The target is a bacterial DUF167 domain-containing protein.

Target sequence: MLTIKVKVLTNTKEESIEQLSSGEYKIKTRSKPISGDANCSVIRIISKHFKVKERDISIKIGQRSNSKIVQIEDGIEK

Starting nanobody, numbered sequentially along the chain: DVQLQESGGGLVQAGGSLRLSCAASGSISSFFSVGWWRQAPGKEREFVARITRKGRIYLADSVKGRFTISIDSAENTLALQMNRLKPEDTAVYYCFALNTQEYWGQGTQVTVSS

A model of the two together, with the target as the first chain:
Amino acid sequence: MLTIKVKVLTNTKEESIEQLSSGEYKIKTRSKPISGDANCSVIRIISKHFKVKERDISIKIGQRSNSKIVQIEDGIEK
Amino acid sequence: DVQLQESGGGLVQAGGSLRLSCAASGSISSFFSVGWWRQAPGKEREFVARITRKGRIYLADSVKGRFTISIDSAENTLALQMNRLKPEDTAVYYCFALNTQEYWGQGTQVTVSS
Repeated sequence: MLTIKVKVLTNTKEESIEQLSSGEYKIKTRSKPISGDANCSVIRIISKHFKVKERDISIKIGQRSNSKIVQIEDGIEK
Repeated sequence: DVQLQESGGGLVQAGGSLRLSCAASGSISSFFSVGWWRQAPGKEREFVARITRKGRIYLADSVKGRFTISIDSAENTLALQMNRLKPEDTAVYYCFALNTQEYWGQGTQVTVSS
């Protein structure tokens, strides 16, 4: 399991992900801050960056905050 | 600090095979995941394949059925077996390793002639 801290900037013109330091990332999303779309967009961006399934990504802390703790599973058992 | 070094690139005719290797200065099996990305001239770097510490494999759709990714724990290497190569597979191939830090190799050129 991988745990990362994510700082989210919403309402941006471009989407991006950038590593700030070990275990810490900055995500820019076009999504608006108040809708559930921001969390979905964060999960999608992480999924594309790390090449993991969206179902393996969980926002554990900060679902309604621009500062989030995210866990990524090491493959799901069937 | 982890160093990654690719080898095995080269020129091959379409339909041929190549095997890439990536040597790591640290234990390669200790990473959350390890994998391969590639970049063709004028294009963005694109995902090819990854394997997790638990052996879970994900391949890009464009290489499924042709490429195989594996870890040799005894040799401490990551391998990419590339079969039925096509000209569109021509790129610089980068080894990638992930824990809390992202590590990249220097890249190895693969050129597939028609």

Every structure and every change in binding here comes from computation, and none has been checked by measurement.

## Design 1: position 58

We begin with Y to V at position 58, in the binder's CDR2, where the tyrosine rests against the target's K51. The design scores above the start and becomes the parent sequence, the one we compare against and build on. Valine only grazes K51, so added contact doesn't explain the gain. Perhaps the ring is awkward to accommodate here.

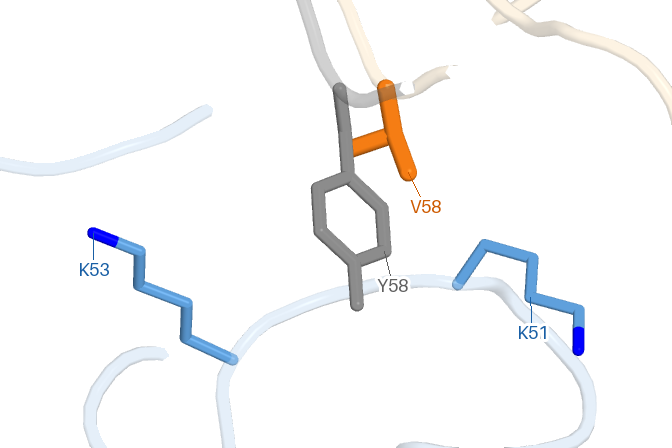
Y to V at position 58 beside target K51 and K53, with the old side chain gray, the new one orange and target residues blue. Each close-up shows one of several predicted models, with close polar atoms joined by dashes; the text goes by what most predictions agree on, which may be fewer bonds.

## Design 2: position 99

Over in CDR3, we have N to D at position 99. The asparagine just brushes the target's L2. The predicted effect is about neutral, and the parent sequence stays. Aspartate is similar in shape and equally remote from L2, so its charge probably has little to act on.

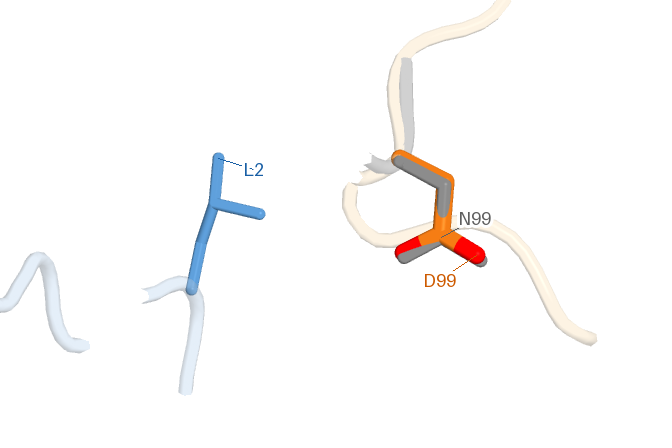
N to D at position 99, with target L2.

## Design 3: position 100

Next door comes T to W at position 100. This threonine hydrogen-bonds to the target's Q19 and G23 through its backbone, and also bonds to S22. The swap is expected to hurt, so we leave it. Tryptophan keeps the S22 and G23 bonds, but both it and the binder's Q101 lose their bonds to Q19. The bulky ring may be pulling the loop out of line.

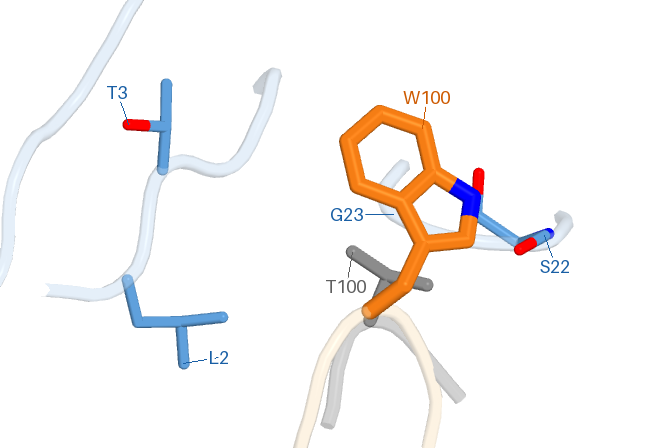
T to W at position 100, with target L2, T3, S22 and G23.

## Design 4: position 56

Back in CDR2, take R to Y at position 56. The arginine bonds to the backbone of the target's D74 and lies against G75. This design scores below the parent sequence. Tyrosine contacts G75 and I76, but the arginine's bond is gone, and the binder's K54 also lets go of D74. A flexible, positive side chain plausibly suits this acidic loop better.

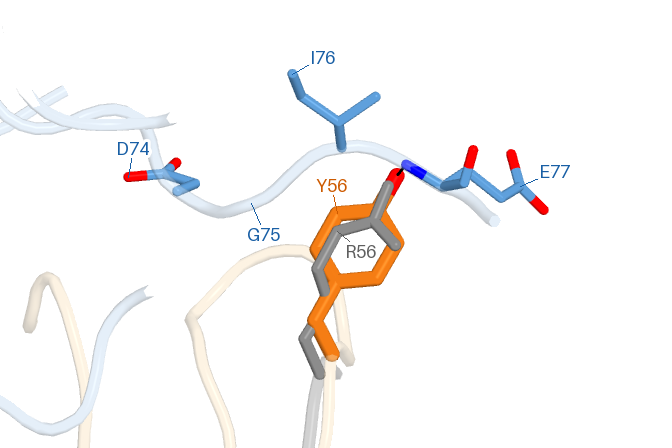
R to Y at position 56, with target D74 through E77.

## Design 5: positions 52 and 101

Here we pair T to L at position 52 with Q to R at position 101. The threonine hydrogen-bonds to the target's D74, and the glutamine to its Q19. Together they are computed to be strongly unfavorable, and the binder can no longer be placed reliably. Leucine has no hydroxyl to offer, and arginine changes both reach and charge, but we can't divide the blame.

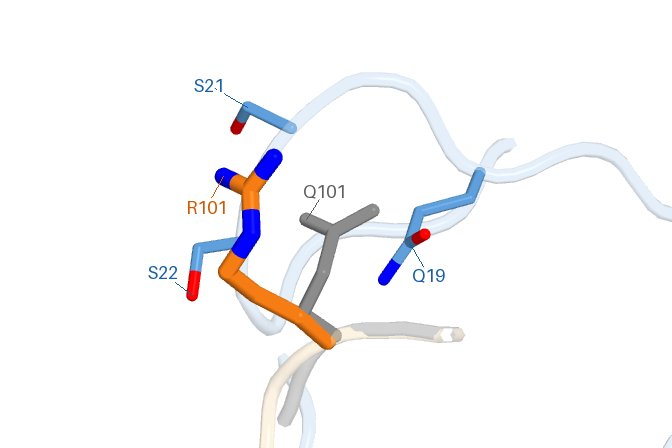
Q to R at position 101, with target Q19, S21 and S22.

## Design 6: positions 53 and 100

Now consider R to K at position 53, with T to L at position 100. The arginine lies just within reach of the target's M1 and D74, while the threonine bonds to Q19, S22 and G23. The predicted effect is positive, and both swaps enter the parent sequence.

Lysine only skims D74. Leucine gives up the S22 bond but keeps the backbone bonds to Q19 and G23, and the binder's R56 forms a salt bridge with the target's E77. The S22 bond seems dispensable, though neither swap can claim the gain alone.

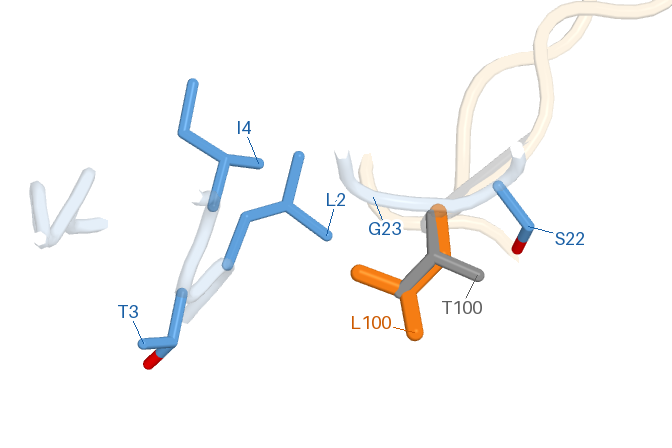
T to L at position 100, with target L2, T3, I4, S22 and G23.

## Design 7: position 58

What about V to L at position 58, where valine makes only glancing contact with the target's K51? This is expected to help, and leucine joins the parent sequence. It too hardly reaches K51, and the binder's R56 loses some packing against D74, so the contacts don't account for the improvement.

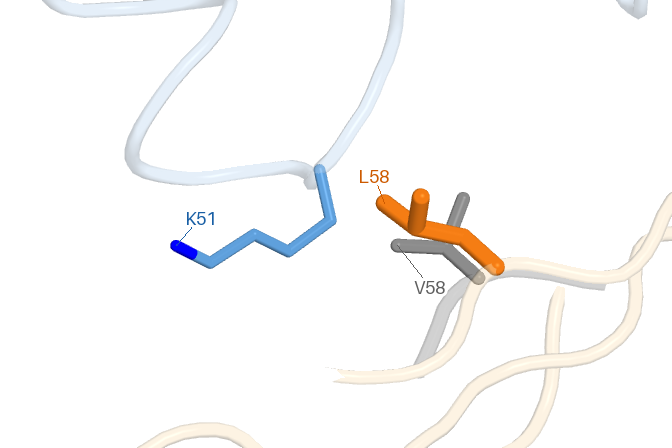
V to L at position 58, with target K51.

## Design 8: positions 32 and 100

This design combines F to W at position 32, in CDR1, with L to F at position 100. F32 nestles among the target's M1, L2, V52, I72, E73 and D74, while L100 sits against G23 and makes backbone bonds to it and Q19.

The pair scores far below the parent sequence. Tryptophan loses M1 and E73, and the binder's K53 loses a backbone bond to D74, although the new phenylalanine reaches the target's L2. Either larger side chain could be fitting poorly.

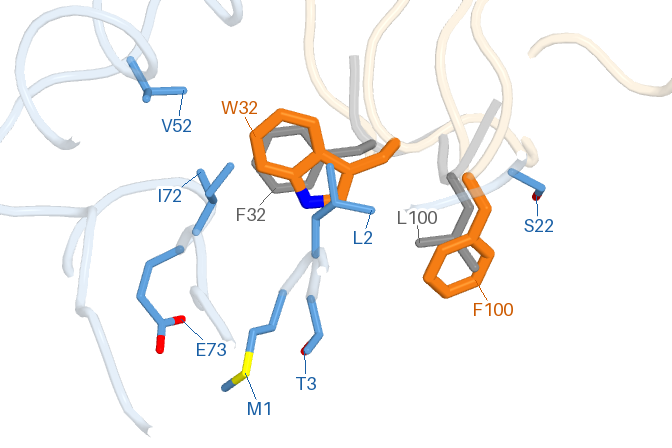
F to W at position 32 and L to F at position 100, with target residues including M1, L2, S22, V52 and I72.

## Design 9: position 54

Now for K to R at position 54. The lysine leans on the target's D74 and bonds to it through its backbone. The predicted effect is negligible, so lysine stays. Arginine preserves those contacts and adds a bond to the D74 backbone, to no apparent benefit. Either long, positive side chain seems to serve.

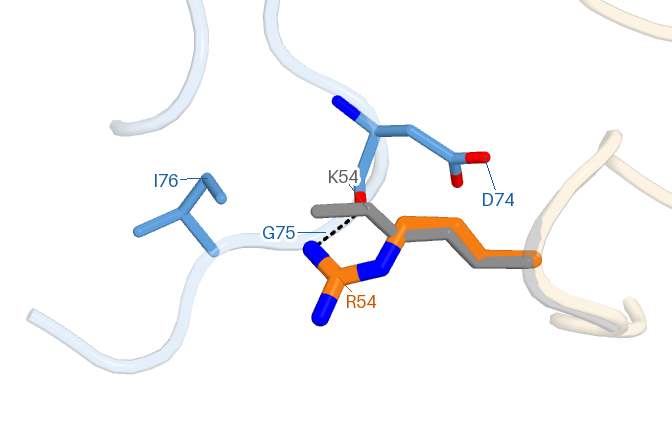
K to R at position 54, with target D74, G75 and I76.

## Design 10: position 54

At the same spot beside the target's D74, we try K to Y at position 54. This swap is computed to be unfavorable. Tyrosine lies against D74 and I76, but binder positions 53 and 54 both lose their backbone bonds to D74. The extra packing probably can't repay those bonds and the missing positive charge.

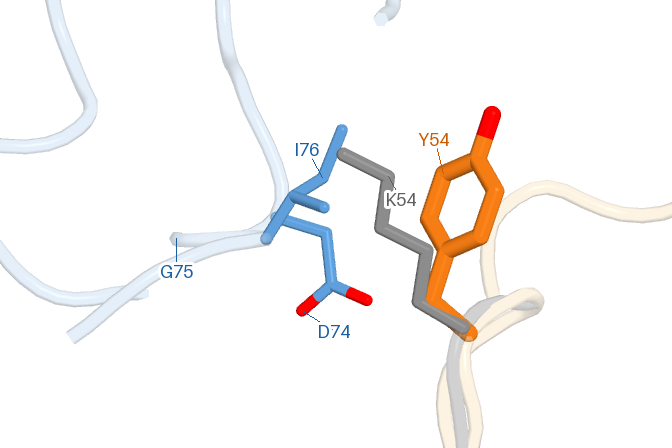
K to Y at position 54, with target D74, G75 and I76.

## Design 11: position 100

Next is L to I at position 100, where leucine rests on the target's G23 and bonds through its backbone to G23 and Q19. The design scores below the parent sequence. Of those contacts only the G23 bond survives, and the binder's E102 loses its own backbone bond to Q19.

Isoleucine branches closer to the main chain, which may matter. But threonine branches there too and keeps its Q19 bond, so branching can't be the whole story.

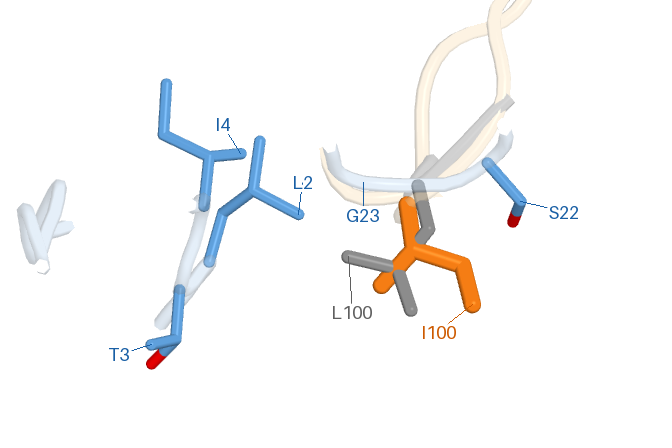
L to I at position 100, with target L2, T3, I4, S22 and G23.

## Design 12: positions 54 and 102

Here come K to E at position 54 and E to Q at position 102. The lysine adjoins the target's D74. The glutamate, in CDR3, hydrogen-bonds to the target's Y25 and H49, and through its backbone to Q19.

The predicted effect is strongly negative, with no dependable binding arrangement to inspect. One swap could put like charges together, and the other removes a charged hydrogen-bond acceptor. Either or both might be responsible.

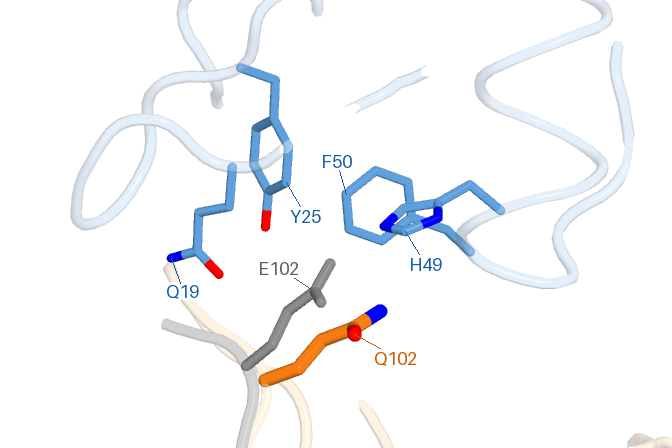
E to Q at position 102, with target Q19, Y25, H49 and F50.

## Design 13: positions 54 and 100

We now join K to R at position 54, next to the target's D74, with L to Y at position 100, which contacts its Q19 and G23. The combination is expected to hurt. Arginine adds bonds to the D74 and G75 backbone, and tyrosine keeps leucine's contacts while reaching the target's L2.

Since the arginine alone makes little difference, tyrosine is the likelier cause. No lost contact explains it, but it fits a poor tolerance for rings here.

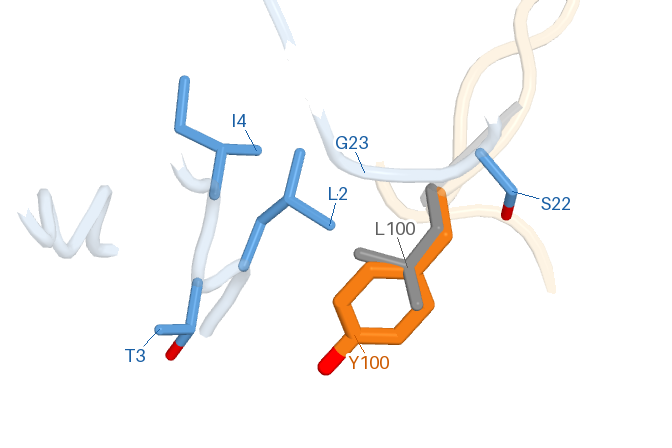
L to Y at position 100, with target L2, T3, I4, S22 and G23.

## Design 14: positions 53 and 102

Take K to E at position 53, together with E to V at position 102. The lysine's backbone bonds to the target's D74, and the glutamate engages Q19, Y25 and H49. This design scores far below the parent sequence.

The binder shifts on the target. Its E53 bonds to the M1 backbone but sits near the like-charged D74, while valine settles against H49 and F50 without glutamate's hydrogen bonds. Repulsion and lost bonds may both contribute.

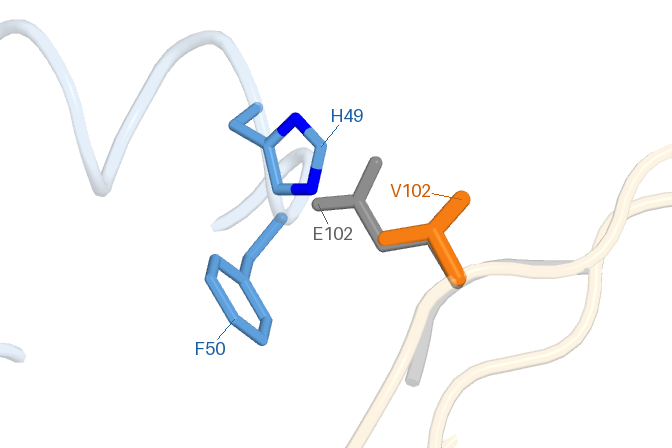
E to V at position 102, with target H49 and F50 and the old binder overlaid on the new pose.

## Design 15: position 101

Our next swap is Q to F at position 101, where glutamine hydrogen-bonds to the target's Q19. It is computed to be unfavorable. Phenylalanine lies against S21 and S22 instead. Those small, polar residues probably offer a greasy ring too little to make up for the lost bond.

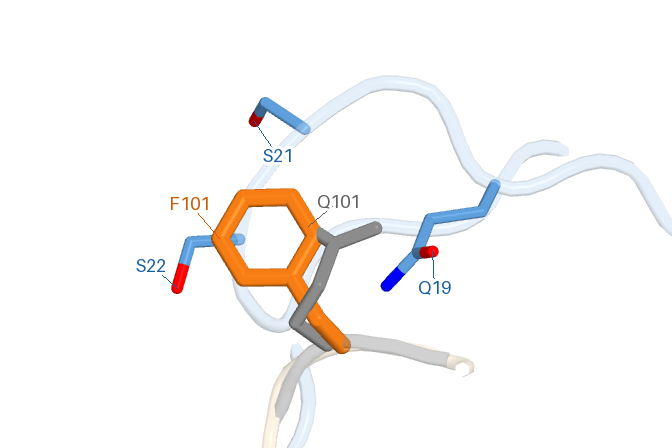
Q to F at position 101, with target Q19, S21 and S22.

## Design 16: position 50

In CDR2, consider R to G at position 50. The arginine reaches across to hydrogen-bond with the backbone of the target's K51. This swap is expected to hurt badly, and no trustworthy model of the complex emerges. Glycine removes the side chain and adds flexibility, so we may be losing both an anchor and local support.

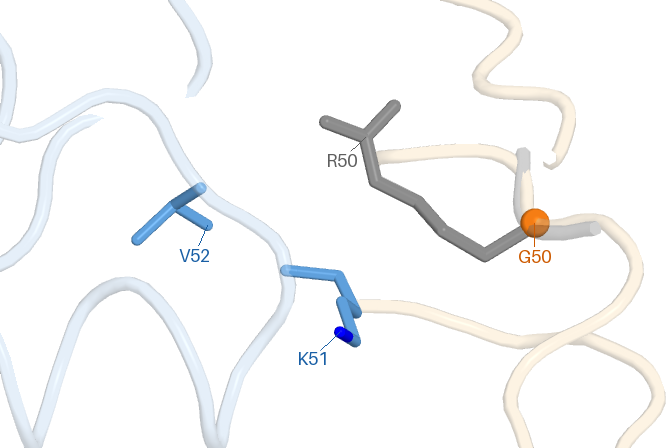
R to G at position 50, with target K51 and V52 and the variant overlaid on the earlier design's pose.

## Design 17: positions 56 and 100

Here we have R to K at position 56 and L to G at position 100. The arginine contacts the target's G75 and bonds to the D74 backbone, while leucine contacts G23 and Q19. The predicted effect is strongly negative.

Lysine retains G75 but misses the D74 bond, so positive charge may not be enough. Glycine keeps the backbone bonds, but loses the packing on G23 and may loosen CDR3. We can't separate the two effects.

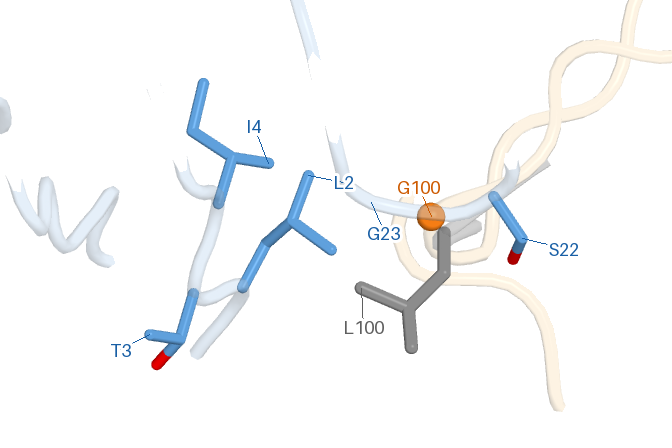
L to G at position 100, with target L2, T3, I4, S22 and G23.

## Design 18: position 58

We turn to L to F at position 58, where leucine lightly touches the target's K51. The design scores far below the parent sequence. Phenylalanine just skims the target's K53, while the binder's F32 loses V52 and its R56 loses the D74 backbone bond. A ring here may unsettle the wider interface, consistent with valine and leucine both outdoing tyrosine.

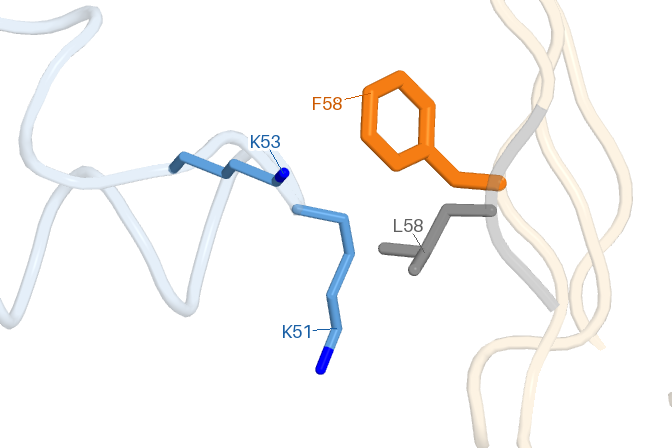
L to F at position 58, with target K51 and K53.

## What this target wants

The best overall is design 7, which carries R to K at position 53, Y to L at position 58 and T to L at position 100. It scores far above the start, and its interface is predicted with confidence.

Final sequence: DVQLQESGGGLVQAGGSLRLSCAASGSISSFFSVGWWRQAPGKEREFVARITKKGRILLADSVKGRFTISIDSAENTLALQMNRLKPEDTAVYYCFALNLQEYWGQGTQVTVSS

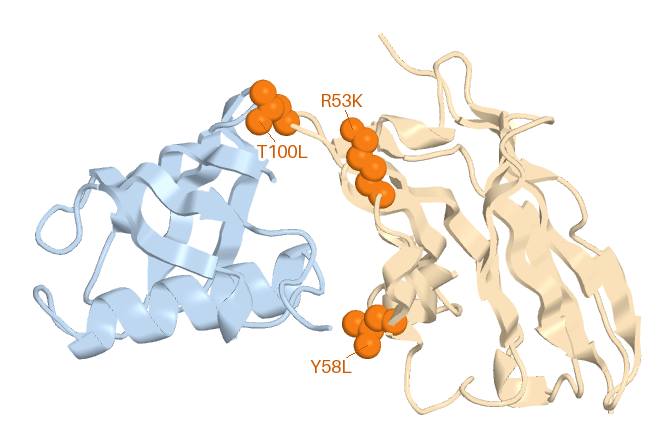
The whole final complex, with the target pale blue, the binder pale orange and side chains that differ from the start as orange spheres.

The predictions favor a hydrophobic center, with the binder's F32 against the target's L2, V52 and I72, and its L98 against L2 and F50. The binder's W37 and F47 flank the target's K51, and R50 bonds to that residue's backbone. L98, W37 and F47 are never varied, so their case rests on contacts alone.

Facing the target's acidic D74 loop, the predictions favor a polar, positive CDR2: threonine at 52, lysine at 53, lysine or arginine at 54, and arginine at 56. In CDR3 they favor leucine at 100, with backbone bonds to the target's Q19 and G23, glutamine at 101 for Q19, and glutamate at 102 for Y25 and H49. The preferences at 52, 53 and 102 come only from paired swaps. Position 58 does best with leucine, despite making little contact.

They argue against glycine at 50, against aromatic rings at 54, 56, 58, 100 and 101, and, more tentatively, against acidic side chains near the target's D74. Above all, they discourage trading an established hydrogen bond for extra bulk.